The target is a helix-turn-helix transcriptional regulator from Cohnella. Its binding site is largely helical and includes neighbouring strands and loops, with charged side chains scattered among hydrophobic ones.

Target sequence: MPATDREIDGAAECQSAIEEVLEVIGGKWSFLVIAHLKGSPVRFNELKRRIAGISTQSLAVFLRQLERSGIVRREVFPTLPVTVEYSLTEKGMDYAGLIEAIRRCGIKWRGGAQ

The starting binder is an antibody Fv: VH: DVQLQESGPSLVKPSQTLSLTCSVTGDSITNGFWSWIRKFPGNRLEYMGFVFEEGNTYYNPSLKSRISITRDTSKNQYYLDLNSVTTEDTATYYCANDLLDYWGQGTLVTVSA VL: DIVLTQSPATLSVTPGNSVSLSCRASQSVSKSLHWYQQKSHESPRLLIKYASKLASGIPSRFSGSGSGTDFTLSINSVETEDFGMYFCQQGYDGPFTFGGGTKLEIK

The two are predicted to dock like this:
């Protein structure tokens, strides 16, 4: 049977929500950046040091995108000089869990499907 | 609403240092990183670099050691210094925010003897 | 550096007709491809972000598509205020780079 208008609307909303998640997860540095923020708050230079091969520009751009998406929290502390730390939001922790599940699934089935 | 405004000289002699100021209102320059871009005659755009936190900068390799971008958070301003200019540095210079969704109005700098 | 090649260099169109502008990247930039309009004596204006997302305040006659290396900006029913320069820009890796531009002019 063809889907009703209500069912089509619900499917479109679900598909849109999935696409938003996939856009974040599909980023070149998504796995590494989110994984390294999962623990404790991290300063920019430490995060850059932890992610081999990432440039200053790439990390700065990607962190800003994650901040605007509500995944990363950026906190400014009144030290001299000013200290800025990055951590995951509640939304960011959900994404970290999803990324870990995807990683585990990928490793488990690697080579088994072929 | 974020606004950026370039200021500085419009004429610079060859071999001198081109120095520009970007004044930012509506946001703190401690939020994100802050860029300089230039547009040459003939409509070619070049991303020059940015200033960020913890002494981090990024400079386009095409500019190598000629460029310096600094900031003063107390004035909410950031600066471009381009050393040893030639006539090939004649361009309209823009400041812009990190994701390039807010731009200044641009300032034409002519390098001429 | 990631090279962005825009075509055509100039596009002549009668108002009311639709056009498409092309941007090709020398390597994949995923969806990190943005489109700007620049009219004479103005600063660049963001039209499309992340290949297909319309920027705030931009008319719906503008749309974008593509991923990876091939991207298109479409203008449905061109209006006289749409004439000017159009640039693509990648923010994926290395220094941000811009395409050489497409001039949209009245036919």
């Amino acid at each position: 049977m063809p889907a009703t208008d209500r069912e089509i609307d619900g499917a479109a909303e679900c598909q849109s929500a999935i696409e938003e998640v996939l856009e974040v997860i599909g980023g070149k540095w998504s796995f590494l950046v989110i994984a390294h923020l999962k623990g404790s708050p991290v300063r920019f230079n430490e995060l850059k040091r932890r992610i081999a091969g990432i440039s200053t520009q790439s990390l700065a751009v990607f962190l800003r995108q994650l901040e605007r998406s509500g995944i990363v929290r950026r906190e400014v502390f009144p030290t001299l000089p000013v200290t800025v730390e990055y951590s995951l939001t509640e939304k960011g922790m959900d994404y970290a869990g999803l990324i870990e599940a995807i990683r585990r699934c990928g490793i488990k089935w690697r080579g088994g499907a072929q | 609403d974020v606004q950026l405004q370039e200021s500085g000289p419009s004429l610079v002699k060859p071999s001198q240092t081109l120095s520009l100021t970007c004044s930012v209102t509506g946001d703190s320059i401690t939020n994100g990183f802050w860029s300089w871009i230039r547009k040459f005659p003939g409509n070619r755009l070049e991303y020059m670099g940015f200033v960020f936190e913890e002494g981090n900068t990024y400079y386009n390799p095409s500019l190598k050691s000629r460029i310096s971008i600094t900031r003063d958070t107390s004035k909410n301003q950031y600066y471009l210094d381009l050393n040893s200019v030639t006539t090939e540095d004649t361009a309209t210079y823009y400041c812009a925010n990190d994701l390039l969704d807010y731009w200044g109005q641009g300032t034409l700098v002519t390098v001429s003897a | 550096d990631i090279v962005l090649t825009q075509s055509p260099a100039t596009l002549s169109v009668t108002p009311g007709n639709s056009v498409s502008l092309s941007c090709r990247a020398s390597q994949s930039v995923s969806k990190s491809l943005h489109w700007y309009q620049q009219k004479s004596h103005e600063s660049p204006r963001l039209l499309i972000k992340y290949a297909s997302k319309l920027a705030s305040g931009i008319p719906s006659r503008f749309s974008g598509s593509g991923s990876g290396t091939d991207f298109t900006l479409s203008i449905n029913s061109v209006e006289t205020e749409d004439f000017g320069m159009y640039f693509c820009q990648q923010g994926y890796d290395g220094p941000f780079t811009f395409g050489g531009g497409t001039k949209l002019e009245i036919k």

Residues are numbered sequentially along each chain, rather than by an antibody scheme. All structures and outcomes here are computed, and none is an experimental finding. Each trial is compared with the parent sequence, meaning the best design so far.

Q: Could you tell me whether heavy-chain F33L/light-chain G94R tends to improve or spoil binding?

A: It is predicted to spoil it badly, so the parent sequence stays. Heavy-chain Phe33 in CDR-H1 rests on target Ala60 and Val61, while light-chain Gly94 in CDR-L3 grazes target Gln57. The variant cannot be placed on the target with confidence. Losing the ring could loosen the packing, or arginine could crowd a spot suited to glycine, but this trial cannot separate the two.

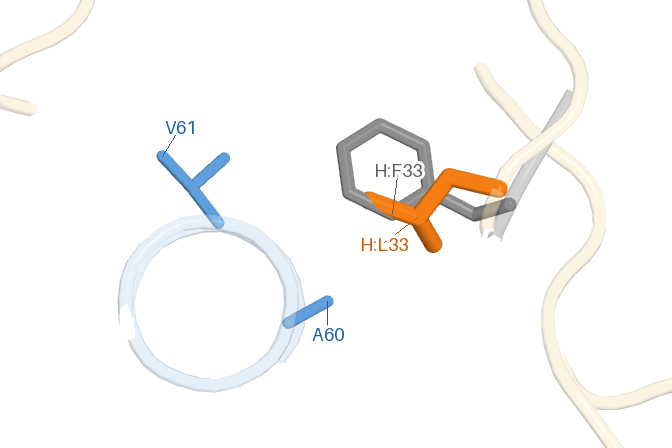
Heavy-chain F33L is laid onto the parent's pose, with the old side chain gray, the new one orange, and target Ala60 and Val61 blue. Each close-up shows one of several predicted models, with close polar atoms joined by dashes; only those that persist from model to model count as bonds in the text.

Q: Does light-chain F96N favour or disfavour binding?

A: It is predicted to do neither, and is not kept. This CDR-L3 residue trades hydrophobic contact with target Val61 for a hydrogen bond to target Gln57. Meanwhile, heavy-chain Asp98 loses its salt bridge to target Arg68, and heavy-chain Leu99 leaves target Gln65. The new polar contact may offset these losses.

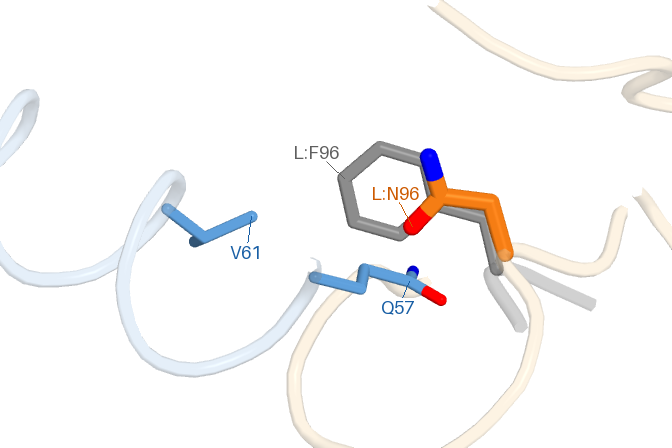
Light-chain F96N is shown with target Gln57 and Val61.

Q: Should I worry about what heavy-chain T30Y/F50L does to binding?

A: No, it seems to leave predicted binding alone, and the parent sequence stands. Heavy-chain Tyr30 retains threonine's backbone hydrogen bond to target Arg74 and reaches target Val82 and Val84. In CDR-H2, Leu50 keeps phenylalanine's contact with target Gln57 but loses target Thr56. A gain and a loss may cancel, or both may be small.

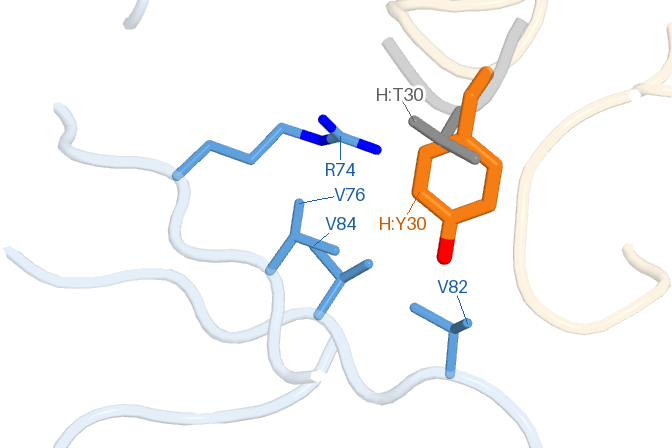
Heavy-chain T30Y is shown with target Arg74, Val76, Val82 and Val84.

Q: What's the likely effect of light-chain D93K?

A: A loss in binding is predicted, so it is dropped. Light-chain Asp93 in CDR-L3 forms a salt bridge with target Lys28, and the lysine variant has no reliable bound arrangement. The charge reversal probably turns an attraction into a repulsion.

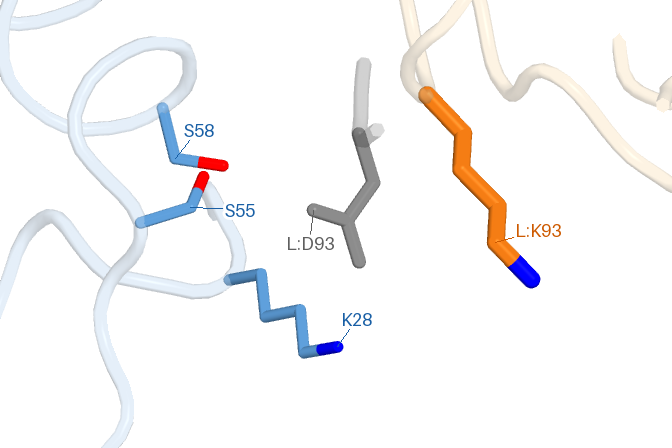
Light-chain D93K is shown with target Lys28, Ser55 and Ser58.

Q: Does light-chain Y50L strengthen or weaken the complex?

A: It does neither in the model, and the parent sequence is retained. Light-chain Tyr50 in CDR-L2 lies against target Gln65 and hydrogen bonds to it, whereas leucine finds no lasting contact. Heavy-chain Leu99 also loses target Gln65, and light-chain Lys53 loses its salt bridge to target Glu23. These contacts may contribute little, since water can satisfy exposed polar groups.

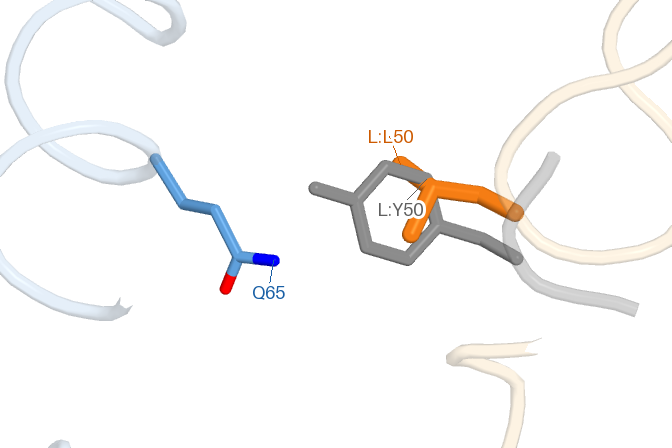
Light-chain Y50L is shown with target Gln65.

Q: Can you tell me if light-chain S30I/Y92G compromises binding?

A: It doesn't; it is predicted to strengthen it, and both substitutions enter the parent sequence. In CDR-L1, Ser30 has no stable target contact, while isoleucine just brushes target Gly26. In CDR-L3, Tyr92 leans on target Lys28, and glycine gives that up. The contacts alone do not explain the gain. Glycine may let the loop settle more comfortably, but neither substitution is tested alone.

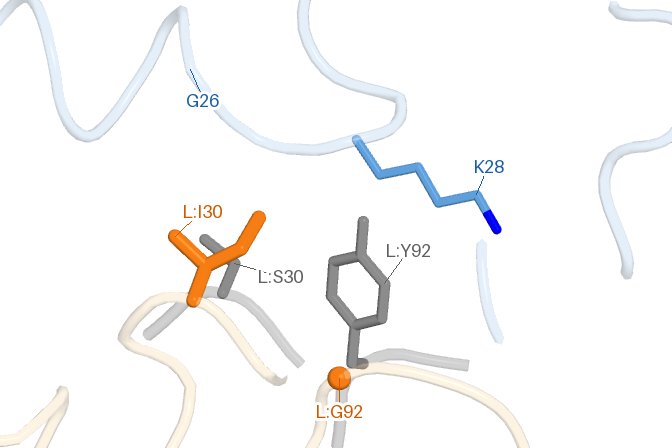
Light-chain S30I/Y92G is shown with target Gly26 and Lys28.

Q: Could you let me know whether heavy-chain F52L tends to improve or spoil binding?

A: It is predicted to improve it, and is carried forward. Phenylalanine at this CDR-H2 position touches target Phe44 and Ala60, while leucine touches only Phe44. Heavy-chain Thr30 gains contact with target Val82, although hydrogen bonds disappear from heavy-chain Asn31 to target Arg74 and from heavy-chain Asn56 to target Lys48. A smaller hydrophobic side chain may simply fit better beside the target's ring.

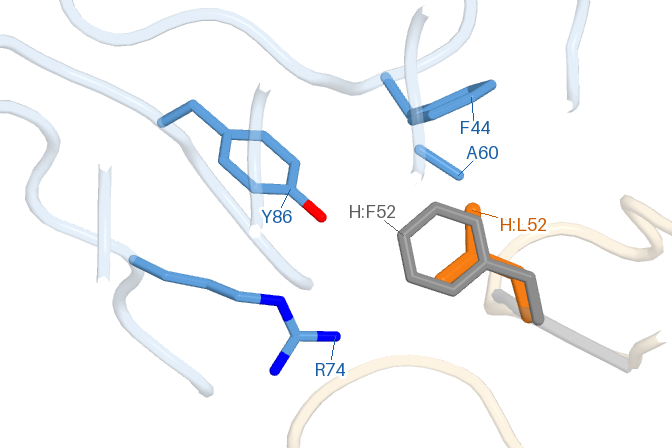
Heavy-chain F52L is shown with target Phe44, Ala60, Arg74 and Tyr86.

Q: Does heavy-chain E54N favour or disfavour binding?

A: It disfavours predicted binding, and is set aside. Heavy-chain Glu54 in CDR-H2 lies along target Arg43 and Asn45, forming a salt bridge with the first and hydrogen bonds with the second. Asparagine, shorter and neutral, only skims target Phe44. Heavy-chain Thr30 and Asn56 also lose their respective contacts with target Val82 and Phe44. Glutamate's reach, charge or both appear useful here.

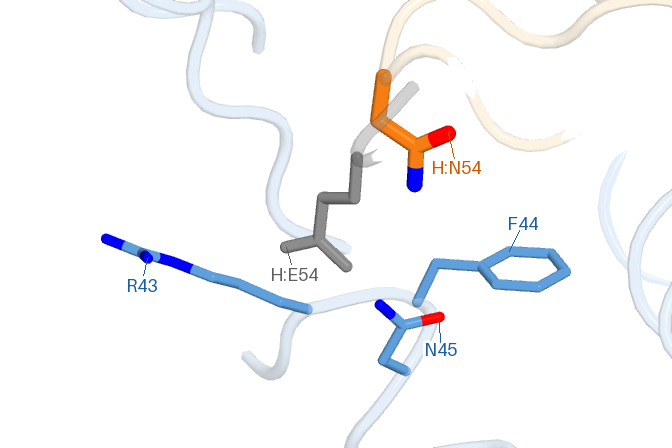
Heavy-chain E54N is shown with target Arg43, Phe44 and Asn45.

Q: Should I worry about what heavy-chain E54A does to binding?

A: Yes, binding is predicted to worsen, so glutamate stays. Alanine cannot make the polar bonds to target Arg43 and Asn45, and only grazes target Val82 and Val84. Heavy-chain Thr30 loses target Val82, and heavy-chain Glu53 loses its hydrogen bond to target Tyr86. Light-chain Ile30 gains contact with target Lys28, and the light-chain Gly94 backbone bonds to target Ser58, but these apparently cannot replace the long acidic side chain.

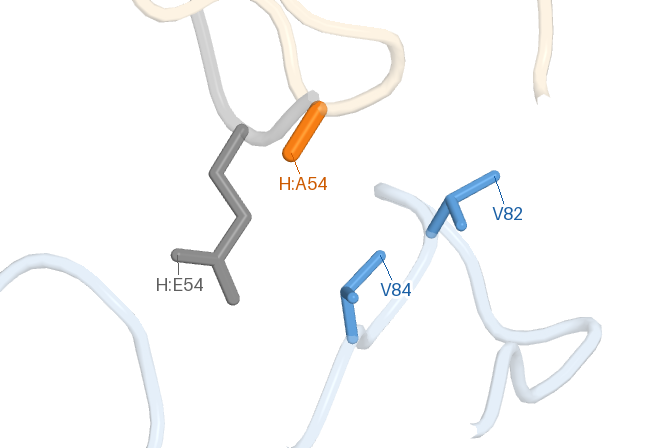
Heavy-chain E54A is shown with target Val82 and Val84, with the old binder laid onto the new pose.

Q: What's the likely effect of heavy-chain G32N/F33L?

A: A large loss in binding is predicted, and the pair is discarded. In the parent sequence, heavy-chain Gly32 lightly touches target Arg64 and Arg74, and heavy-chain Phe33 covers target Ala60 and Val61. No dependable complex emerges for the variant. Both pairs containing F33L fare very poorly, which casts suspicion on it, though asparagine could also crowd the space beside the arginines.

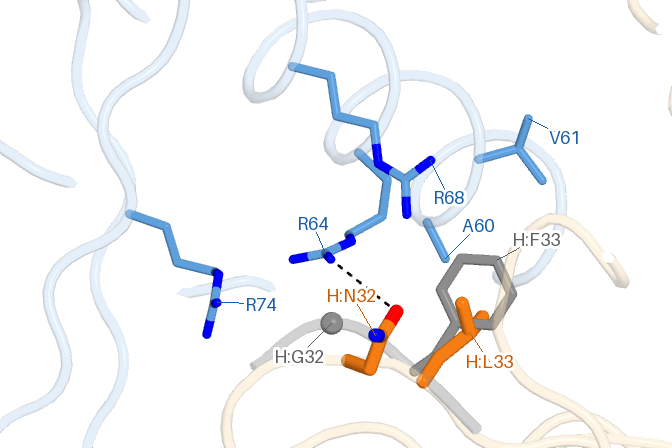
Heavy-chain G32N/F33L is shown with target Ala60, Val61, Arg64, Arg68 and Arg74.

Q: Does heavy-chain F50V strengthen or weaken the complex?

A: It weakens the modelled complex, and is not adopted. Heavy-chain Phe50 spans target Thr56, Gln57 and Ala60, while valine holds none of them. Heavy-chain Phe33 loses target Val61, and heavy-chain Glu54 loses its bond to the backbone of target Asn45, although the heavy-chain Asn31 backbone gains one to target Arg64. Valine is probably too short to reach this helix, which the longer leucine still touches in the earlier paired trial.

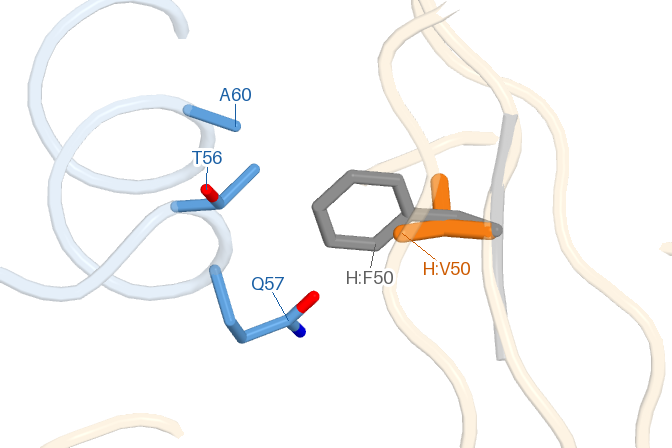
Heavy-chain F50V is shown with target Thr56, Gln57 and Ala60.

Q: Can you tell me if heavy-chain E53L compromises binding?

A: It doesn't; binding is predicted to strengthen, and leucine joins the parent sequence. Heavy-chain Glu53 in CDR-H2 forms a salt bridge with target Arg74, hydrogen bonds to target Tyr86 and touches target Val84. Leucine instead nestles against target Val76, Val82 and Val84. Neighbouring heavy-chain Glu54 gives up target Arg43, settles against target Phe44 and Val84, and takes over the bond to Tyr86. Heavy-chain Thr30 loses target Val82. Covering the valine patch with a nonpolar side chain appears to be worth more than the lost salt bridges.

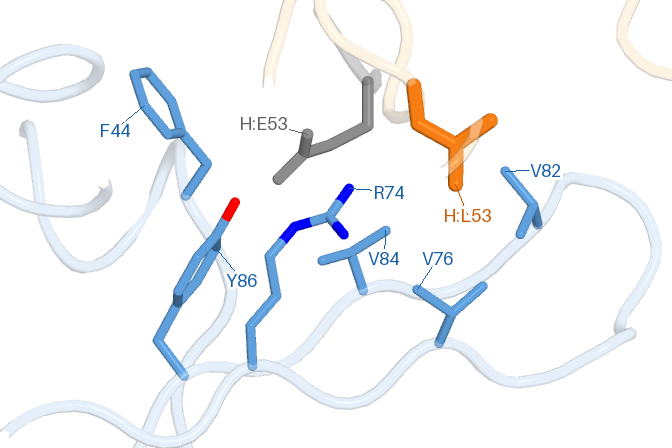
Heavy-chain E53L is shown with target Phe44, Arg74, Val76, Val82, Val84 and Tyr86.

Q: Could you tell me whether light-chain S32M tends to improve or spoil binding?

A: It seems to do neither in the prediction, so serine remains. Light-chain Ser32 in CDR-L1 makes no persistent target contact, while methionine reaches target Phe62 and Gln65. The cost of immobilising a flexible side chain may cancel the added packing.

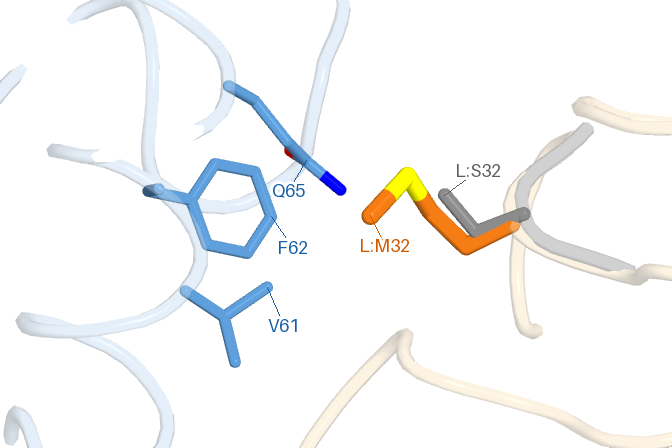
Light-chain S32M is shown with target Val61, Phe62 and Gln65.

Q: Does heavy-chain D98Q favour or disfavour binding?

A: It is predicted to disfavour it, and the parent sequence is unchanged. Heavy-chain Asp98 in CDR-H3 forms salt bridges with target Arg64 and Arg68. Glutamine still lies against the first and hydrogen bonds to the second, but carries no charge. These arginines, about a helical turn apart, seem to prefer an acidic partner.

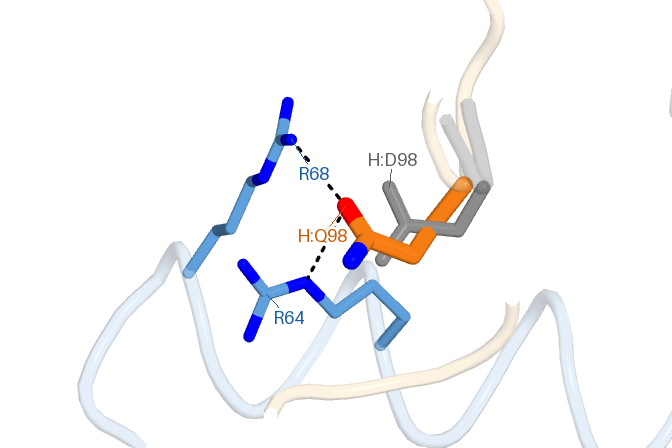
Heavy-chain D98Q is shown with target Arg64 and Arg68.

Q: Should I worry about what heavy-chain F33Y does to binding?

A: Yes, binding is expected to worsen, so phenylalanine stays. Tyrosine covers the same target Ala60 and Val61, but surrounding contacts shift. Heavy-chain Phe50, Glu54 and Leu99 lose target Thr56, Phe44 and Arg64, respectively. Heavy-chain Leu52 gains target Ala60, and the backbones of light-chain Gly92 and Gly94 bond to target Gln57. The added hydroxyl may sit poorly on this nonpolar spot and disturb the wider fit.

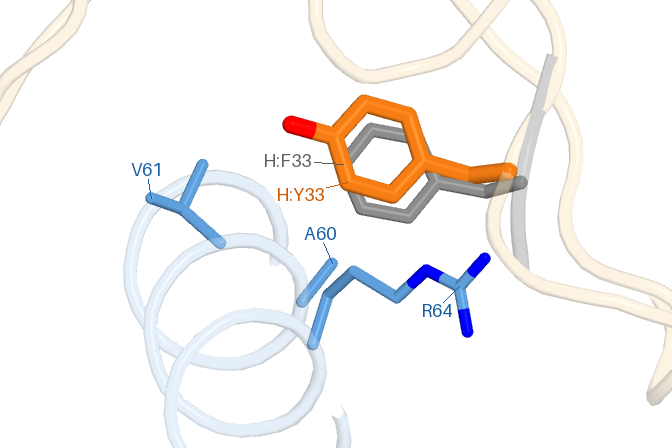
Heavy-chain F33Y is shown with target Ala60, Val61 and Arg64.

Q: What's the likely effect of heavy-chain L52Y?

A: A large loss in binding is predicted, and leucine is retained. Tyrosine keeps the contact with target Phe44, adds target Ala60 and hydrogen bonds to target Tyr86, so the contacts do not account for the loss. Leucine also outperforms phenylalanine here, suggesting that a ring is too bulky and that the hydroxyl makes matters worse.

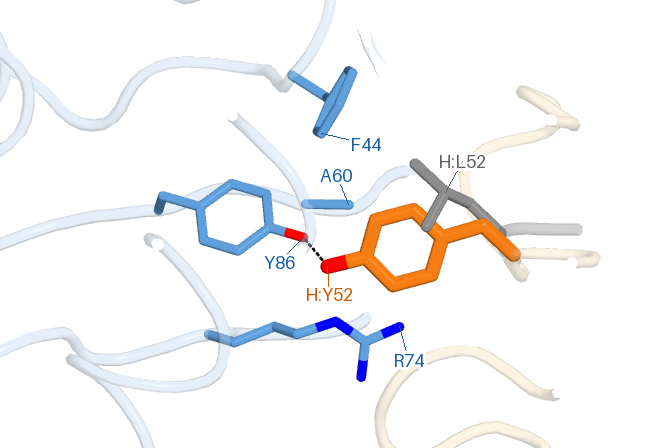
Heavy-chain L52Y is shown with target Phe44, Ala60, Arg74 and Tyr86.

The best design overall carries heavy-chain F52L/E53L and light-chain S30I/Y92G. It is predicted to bind far better than the starting antibody, and its interface is modelled with confidence.

Final sequence: VH: DVQLQESGPSLVKPSQTLSLTCSVTGDSITNGFWSWIRKFPGNRLEYMGFVLLEGNTYYNPSLKSRISITRDTSKNQYYLDLNSVTTEDTATYYCANDLLDYWGQGTLVTVSA VL: DIVLTQSPATLSVTPGNSVSLSCRASQSVIKSLHWYQQKSHESPRLLIKYASKLASGIPSRFSGSGSGTDFTLSINSVETEDFGMYFCQQGGDGPFTFGGGTKLEIK

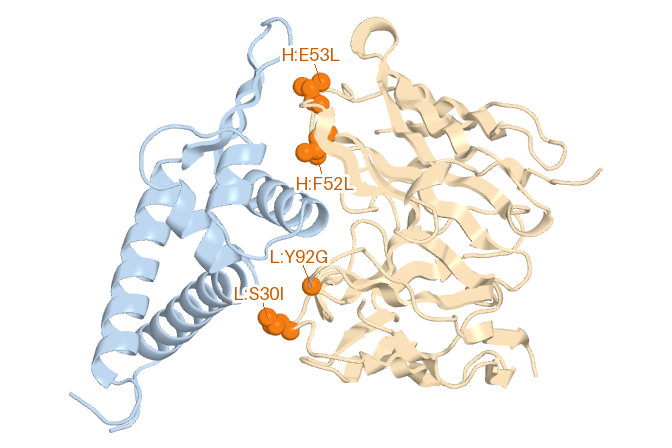
The whole final complex shows the target in pale blue and the binder in pale orange, with side chains that differ from the start as orange spheres.

For this target, the predictions favour closely fitted hydrophobic side chains on the heavy chain: Phe33 on target Ala60 and Val61, Phe50 reaching target Thr56, Gln57 and Ala60, a compact Leu52 beside target Phe44, and Leu53 on target Val76, Val82 and Val84. Around these they favour acidic residues, with heavy-chain Asp98 facing target Arg64 and Arg68, and light-chain Asp93 facing target Lys28. Heavy-chain Glu54 is also preferred, though it is tested only before it shifts to target Tyr86. Light-chain Ile30 and Gly92 are favoured as a pair, with Ile30 finally resting on target Gly27 and Lys28, while light-chain positions 32, 50 and 96 tolerate the substitutions tried.

On the heavy chain, the predictions argue against replacing Phe33, shortening position 50 to valine, putting a ring at 52, or using the neutral residues tried at 54 and 98. On the light chain, they argue against a positive charge at 93. Throughout, a suitable size and charge appear to matter more than simply adding contacts.